# Minibinder substitutions against a Thioalkalivibrio hydrogenase maturation protease

An aspartate on one helix of the hydrogenase maturation protease from Thioalkalivibrio places a negative charge beside a patch of proline, isoleucine and leucine side chains. An 84-residue minibinder is modelled against this site. All structures and binding outcomes here come from computation, with no affinity measurements to support them.

Target sequence: MGNRGAAMPRQFPAQRWRILGVGSPTVGDGLGWAAIDRLRDAGFGRLVELEALDRPGPTLIDHFEPSMNVIVIDAIQAGLPPGSVRELGLDEVIAHARVASTHDLGLAETLLLARALGALPARLHLIGIEAGSATAGRAWRAAALREVAERVQVLLA

Starting binder: GERRRRIGRILEKILRKVRFEKEQHRLYGIKSPGVSGEEYDRRLDEAEREAEALIAAVPTMDPDELERRTDALSAALVRVIDPL

Predicted complex (target, then binder):
């Protein structure tokens, strides 16, 4: 009884995880995609689902399956030093969006839609990476992406 | 393809939610604050019609147009039922 059931669940994570990097090929908007690349290079793809998404709009919600825990990784502009990494609360993301402008619906508006539809996953983690200006150089990126991977590893434990 | 299928699934969720909110308002008077019951009904009727039209058009509408109109519908729905 306990031998077979306990062994199988303990060999695989009891919870399924999906990690979604949001961005675009636009210069300066690729940090979410770079985070996914870093996680793949570190071998996380053998444990969890990793996807890089091109600014998906409302269709992001289709990636929020009820049986999955979800991490969304995106670039932010919160006035911190470039490369700062933070986990964000949903209310914090919504408050930030009231002053933001985007080319599409935007992450905050999509998360509001998910909440309105009852489609938020049971666990949703939002990781923001402070983007640098086009002239800020790139020296901070490796450290930021390493920190993202460390935070993801802690969340998956 | 997959893009159309994802959009279709979102539209079905939207339509289901709109119909639910219309029924809650009809039965119990539940609505968003700051809007009259008549205006709330009108906005939900508009959202329902657009959702139905887009769902019917999923197989055939230009995918960029389908996405654009789905984004617009989504934003309109949020403003009606969960205004910031």
């Amino acid at each position: 009884m306990g031998n077979r059931g306990a062994a199988m669940p303990r060999q695989f994570p009891a919870q399924r995880w999906r990690i979604l990097g949001v961005g675009s090929p636009t210069v300066g908007d690729g940090l979410g995609w770079a985070a996914i690349d870093r996680l793949r290079d570190a071998g996380f793809g053998r444990l969890v689902e990793l996807e890089a998404l091109d600014r998906p709009g409302p269709t992001l919600i289709d990636h929020f399956e009820p049986s999955m825990n979800v991490i969304v990784i995106d670039a932010i502009q919160a006035g911190l030093p470039p490369g700062s990494v933070r986990e964000l609360g949903l209310d914090e993301v919504i408050a930030h969006a009231r002053v933001a402008s985007t080319h599409d619906l935007g992450l905050a508006e999509t998360l509001l839609l998910a909440r309105a539809l009852g489609a938020l996953p049971a666990r949703l983690h939002l990781i923001g990476i402070e983007a640098g200006s086009a002239t800020a150089g790139r020296a901070w990126r490796a450290a930021a992406l390493r920190e993202v991977a460390e935070r993801v590893q802690v969340l998956l434990a | 393809g997959e893009r159309r299928r994802r959009i279709g699934r979102i539209l079905e969720k939207i339509l289901r939610k709109v119909r639910f909110e219309k029924e809650q308002h009809r039965l119990y008077g539940i609505k968003s604050p700051g809007v009259s019951g008549e205006e709330y009904d009108r906005r939900l009727d508009e959202a329902e019609r657009e959702a139905e039209a887009l769902i019917a058009a999923v197989p055939t509408m230009d995918p960029d147009e389908l996405e654009r109109r789905t984004d617009a519908l989504s934003a309109a729905l949020v403003r009606v039922i969960d205004p910031l």

Binder helix 1 runs from target D62 toward L117, while helix 3 and the C-terminal tail cover target P58, L112, L113 and A116. Each candidate adds substitutions to the best design so far and is compared with it.

## Helix 1 along target D62 and L117

I10F with I81M gives a much poorer predicted binder. Binder I10 originally nestles among target P58, T59, I61 and D62, and I81 in helix 3 rests against target A116. The candidate cannot be placed reliably, so its new contacts are unknown. Losing the compact, branched isoleucine shape may spoil the fit at either position.

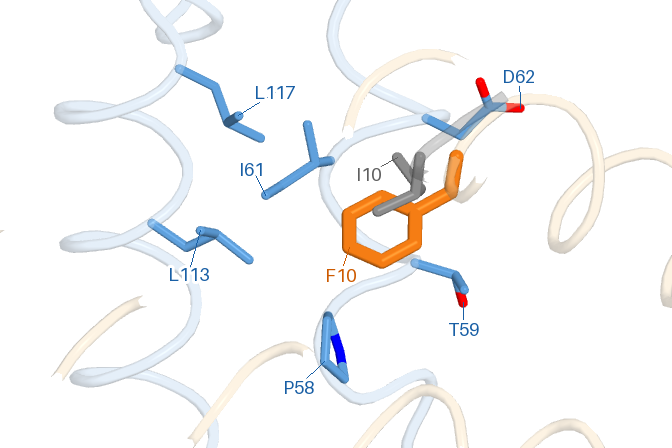
I10F near target P58, I61 and D62, with the old side chain gray, the new one orange and target residues blue. Throughout, dashed lines are the polar contacts of just the one model drawn; the text goes by what most predictions agree on, which may be fewer bonds.

R9Y and K17I also make a much poorer predicted binder. In helix 1, R9 forms a salt bridge with target D62, while K17 lies against target L117 and hydrogen-bonds to the A116 backbone. No dependable complex emerges, but tyrosine cannot supply that charge, nor isoleucine that side-chain hydrogen bond.

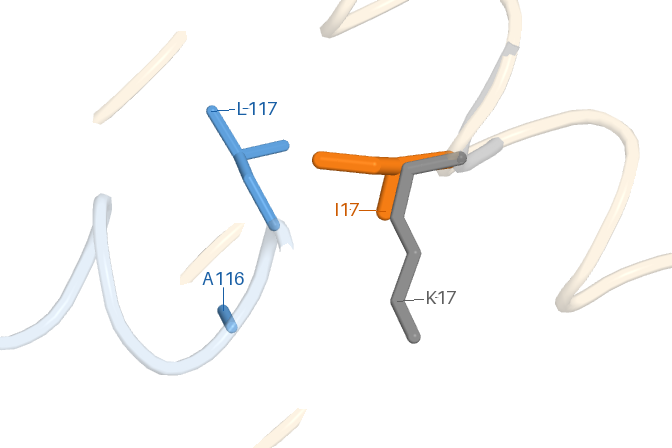
K17I, overlaid on the earlier design's pose, beside target A116 and L117.

With R6Y and D71M, the candidate is a poorer predicted binder. Y6 keeps the arginine's contact with target T59 and D62 but loses its salt bridge, and M71 in helix 3 meets target P58 as the aspartate does. Binder K17 also loses its backbone hydrogen bond. These polar losses may explain the decline.

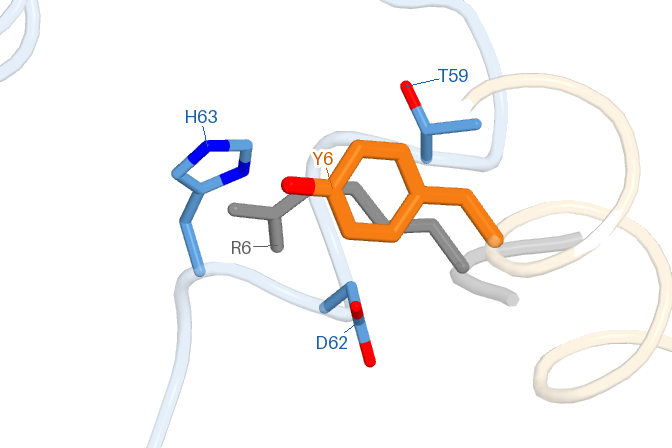
R6Y beside target T59, D62 and H63.

Combining I10T and I14V yields a much poorer predicted binder. T10 retains only target P58 from the isoleucine's cluster of neighbours, and V14 merely grazes target L117, which I14 contacts directly. Both side chains are smaller, probably leaving this nonpolar surface underfilled.

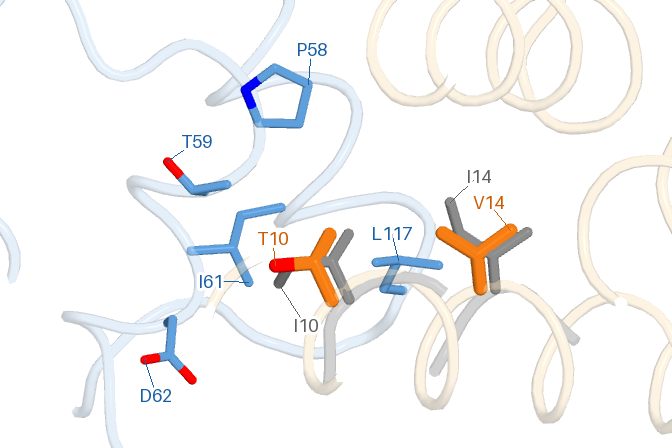
I10T and I14V near target P58, I61, D62 and L117.

## The tail and the two contacting helices

The pair D71T and D82F produces a better predicted binder. T71 stays against target P58 without the aspartate's charge. In the tail, F82 exchanges a salt bridge with target R115 for contact with L112 and A116, and binder K13 and K17 gain contacts with target L117 and A116, respectively. Covering nonpolar surface plausibly outweighs the lost ion pair, although neither substitution is tested alone. Both are carried forward.

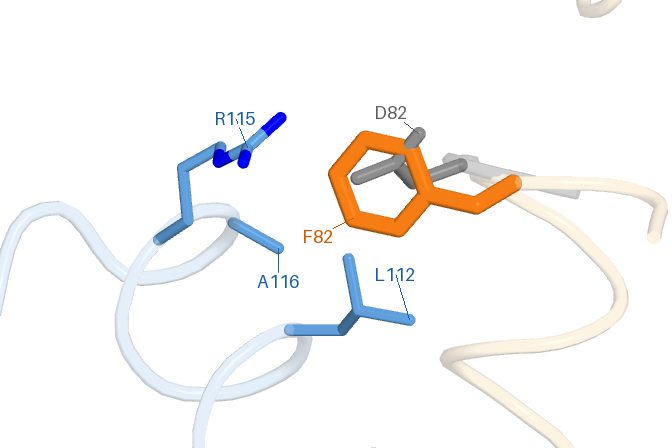
D82F beside target L112, R115 and A116.

On this background, I10F with T71M is a much poorer predicted binder. F10 reaches target L113 but leaves D62, and M71 adds target L105 to its P58 contact. Meanwhile binder R6 loses its D62 salt bridge, though K13 gains one, and S74 parts from target L113. The larger side chains appear to rearrange the interface unfavorably.

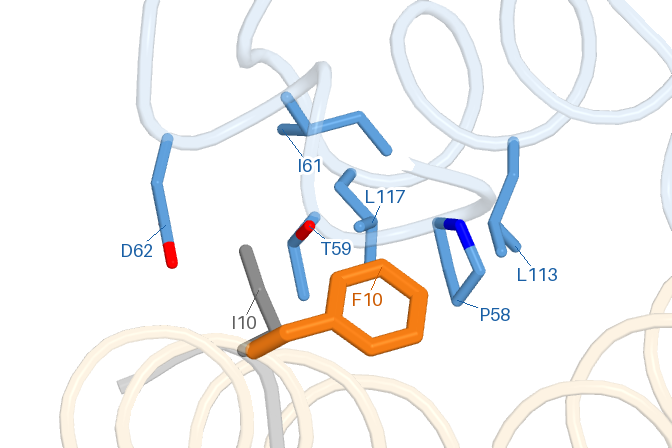
I10F among target P58, I61, D62 and L113.

A much poorer predicted binder results from R6E, I7V and I81V. E6 puts a negative charge near target D62 in place of a salt bridge and no longer contacts H63. Binder position 7 stays marginal to target T59, while V81 largely withdraws from target A116. Charge repulsion is a likely contributor.

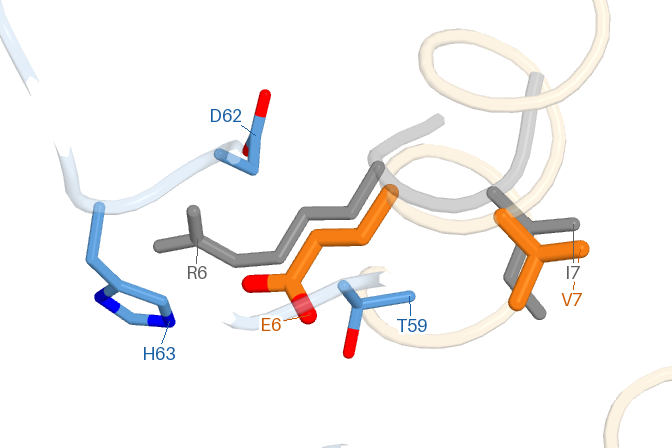
R6E and I7V near target T59, D62 and H63.

Together, S36T, S74A and L84Q give a better predicted binder. Terminal Q84 hydrogen-bonds to the backbone of target A97, whereas the leucine only brushes R98. A74 in helix 3 keeps target P58 but gives up L113, binder T71 gains target D104, and loop position 36 remains off the interface. The new hydrogen bond may help despite some lost nonpolar contact, but its share cannot be separated. All three substitutions enter the best design so far.

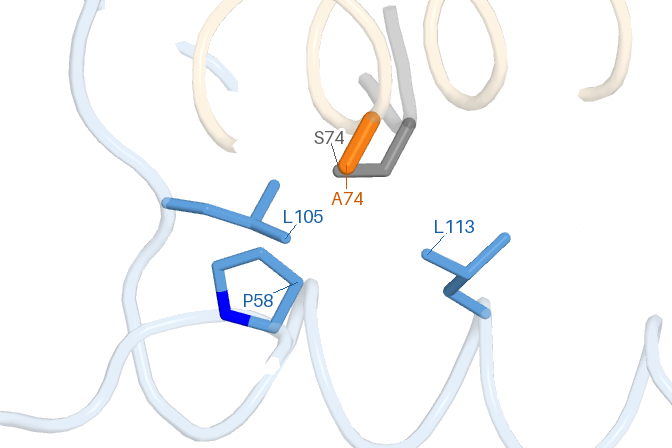
S74A near target P58, L105 and L113.

R9K with I14V is a much poorer predicted binder. K9 preserves the salt bridge to target D62, and position 14 only skims target L117 before and after. The contacts do not explain the decline.

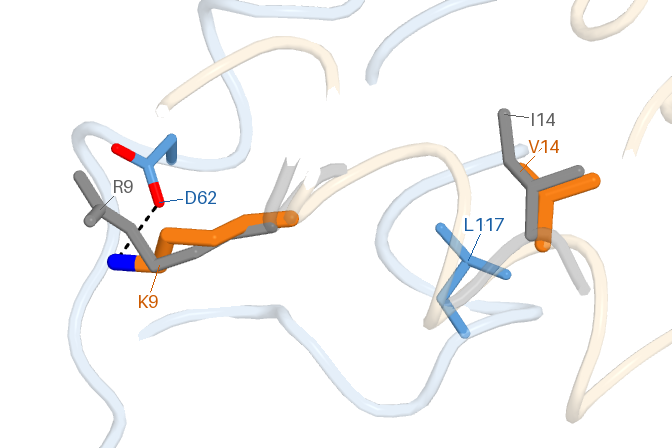
R9K and I14V near target D62 and L117.

## Helix 3 across target P58, V99 and L113

E67D and V78R lead to a much poorer predicted binder. D67 loses the glutamate's faint contact with target P56 and T59. Binder V78 sits against target V99 and L113; arginine keeps L113, adds L112 and forms a salt bridge with E109, but leaves V99. Binder T71 also loses target D104. A long, charged side chain may suit this nonpolar spot badly even with a partner available.

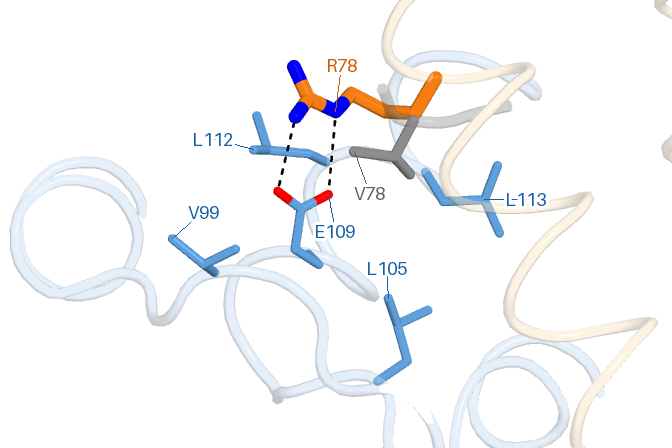
V78R among target V99, E109, L112 and L113.

The candidate carrying I7L, E67F and A72D is an essentially unchanged predicted binder. L7 firms up a marginal contact with target T59, and F67 spreads over target P56, G57 and P58. However, D72 loses the alanine's slight contact with target T102 and H103, and binder T71 and A74 separate from target D104 and P58, respectively. Gains and losses may cancel, and the substitutions are not retained.

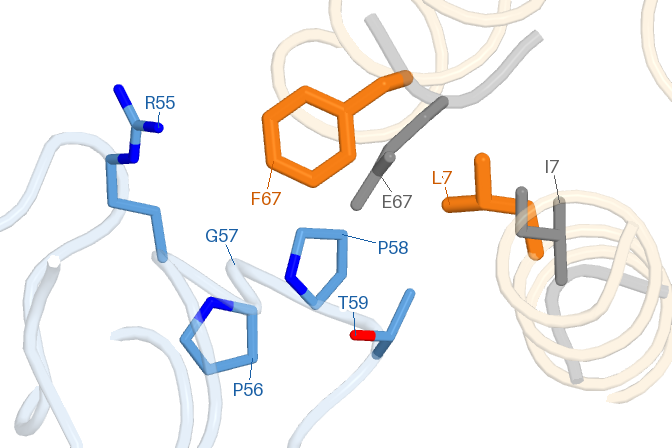
E67F and I7L near target P56, G57, P58 and T59.

Introducing A75E, R79F and F82H gives a much poorer predicted binder. Binder A75 lightly touches the target loop from V99 to L105, whereas glutamate grazes only L105. F79 loses the arginine's contact with target V99, and H82 keeps target L112 but not A116. Reduced loop contact and a more polar ring at 82 could both matter.

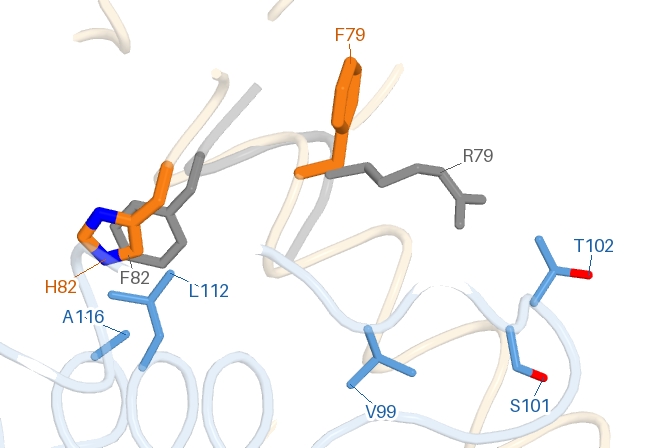
F82H and R79F near target V99, L112 and A116.

T71S with A74L makes a much poorer predicted binder. Both original residues contact target P58, and T71 also meets D104. The candidate has no trustworthy placement. Leucine may crowd a space that accommodates serine or alanine, while S71 gives up a methyl group.

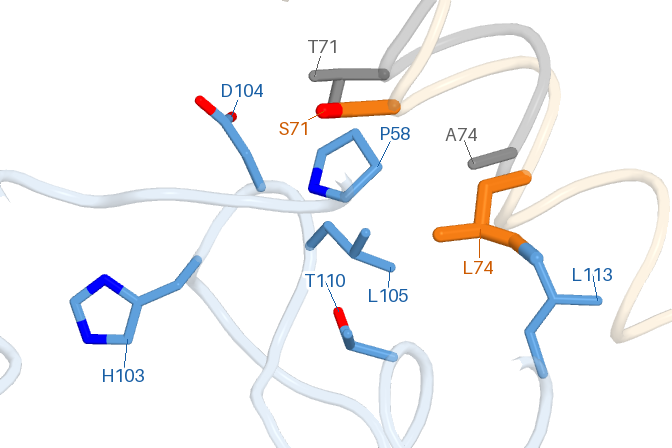
A74L and T71S near target P58, D104 and L113.

A75N and L77E likewise yield a much poorer predicted binder. N75 contacts target E109 instead of skirting the loop, and E77 loses the leucine's slight contact with target L113. Position 75 may need to stay small, or a charge at 77 may disturb the binder's own helices.

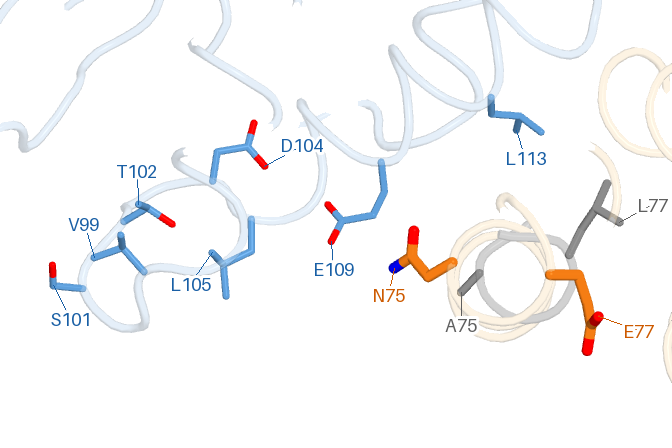
A75N and L77E near target V99, L105, E109 and L113.

## The surface around target I61 and L117

With K13E and L77D, the candidate is a much poorer predicted binder. Binder K13 only fringes target L117 and A119, and L77 does the same at target L113. The resulting complex is too uncertain to interpret, though added negative charge beside nonpolar surface may be costly, and aspartate is a weak helix former.

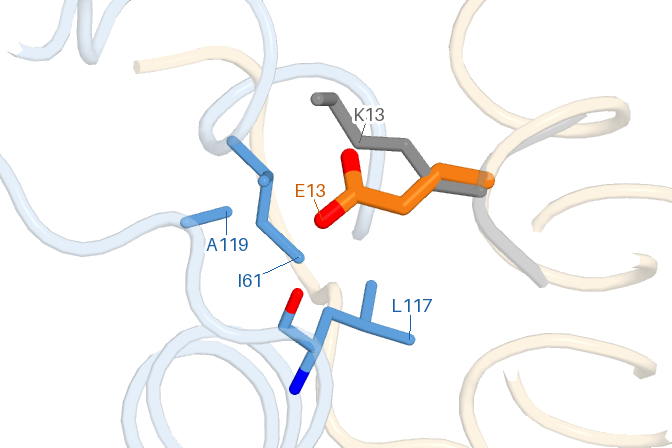
K13E, overlaid on the earlier design's pose, near target I61, L117 and A119.

A much poorer predicted binder also follows from I14R and E67D. Binder I14 lies at the edge of target L117, and E67 near target P56 and T59. The binding geometry is unresolved. Since candidates with valine at 14 also decline, isoleucine may provide a useful nonpolar shape, but E67D could contribute too.

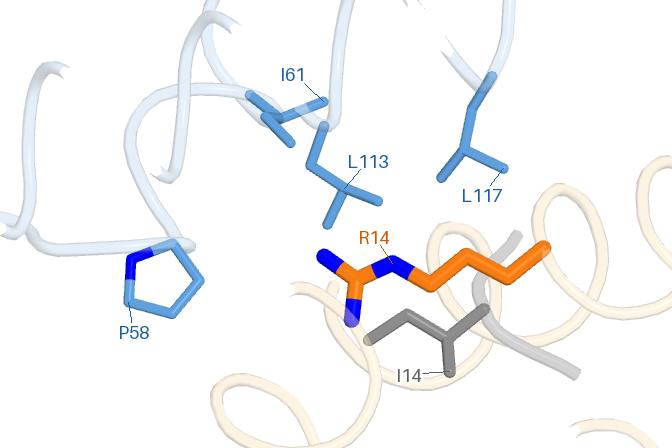
I14R near target P58, I61, L113 and L117.

I10Y, K13I and A74R together form a much poorer predicted binder. They replace I10 against target I61 and D62, K13 near target L117, and A74 against target P58. No credible arrangement is obtained; extra bulk at 10 and 74 may prevent the helices from seating.

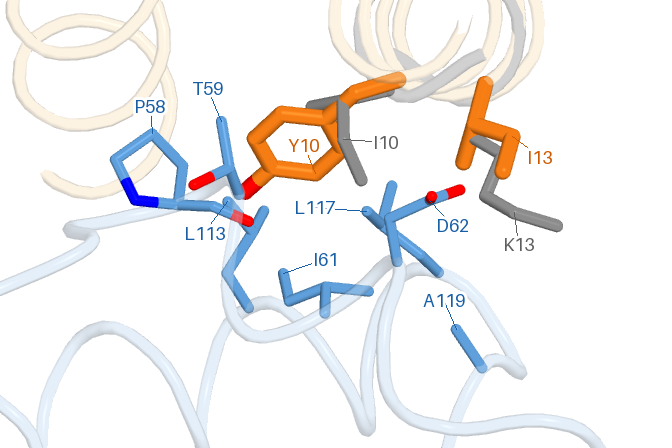
I10Y and K13I, overlaid on the earlier design's pose, near target I61, D62 and L117.

## What the target wants from a binder

The best design overall carries S36T, D71T, S74A, D82F and L84Q. It is a much better predicted binder than the starting design, with a confidently modelled interface.

Final binder: GERRRRIGRILEKILRKVRFEKEQHRLYGIKSPGVTGEEYDRRLDEAEREAEALIAAVPTMDPDELERRTTALAAALVRVIFPQ

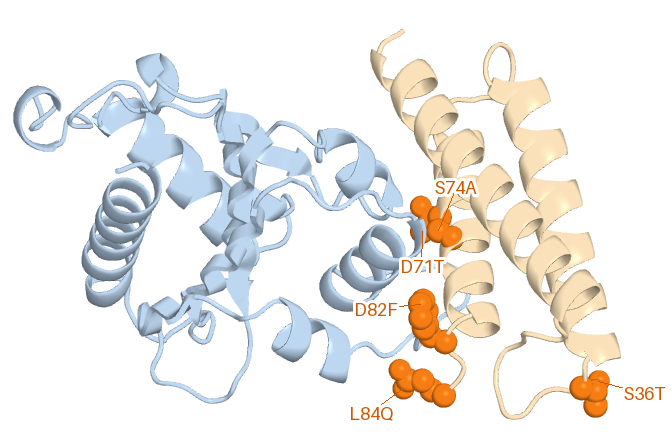
The final complex, with the target pale blue, the binder pale orange and side chains that differ from the start as orange spheres.

Because substitutions come in groups, preferences at single positions remain inferences. On helix 1, the predictions favor arginines at 6 and 9 to pair with target D62, isoleucines at 10 and 14 facing target I61 and L117, and K17 to hydrogen-bond with the target A116 backbone. On helix 3, they favor compact T71 and A74 against target P58, a small residue at 75, and V78 and R79 by target V99. In the tail, they favor nonpolar F82 over target L112 and A116, and Q84 as a hydrogen-bond partner for the target A97 backbone.

The predictions argue against negative charge facing target D62, aromatic or smaller replacements for binder I10, bulk at 74, and charges at 14, 77 or 78. An added contact or salt bridge does not by itself make a better predicted binder.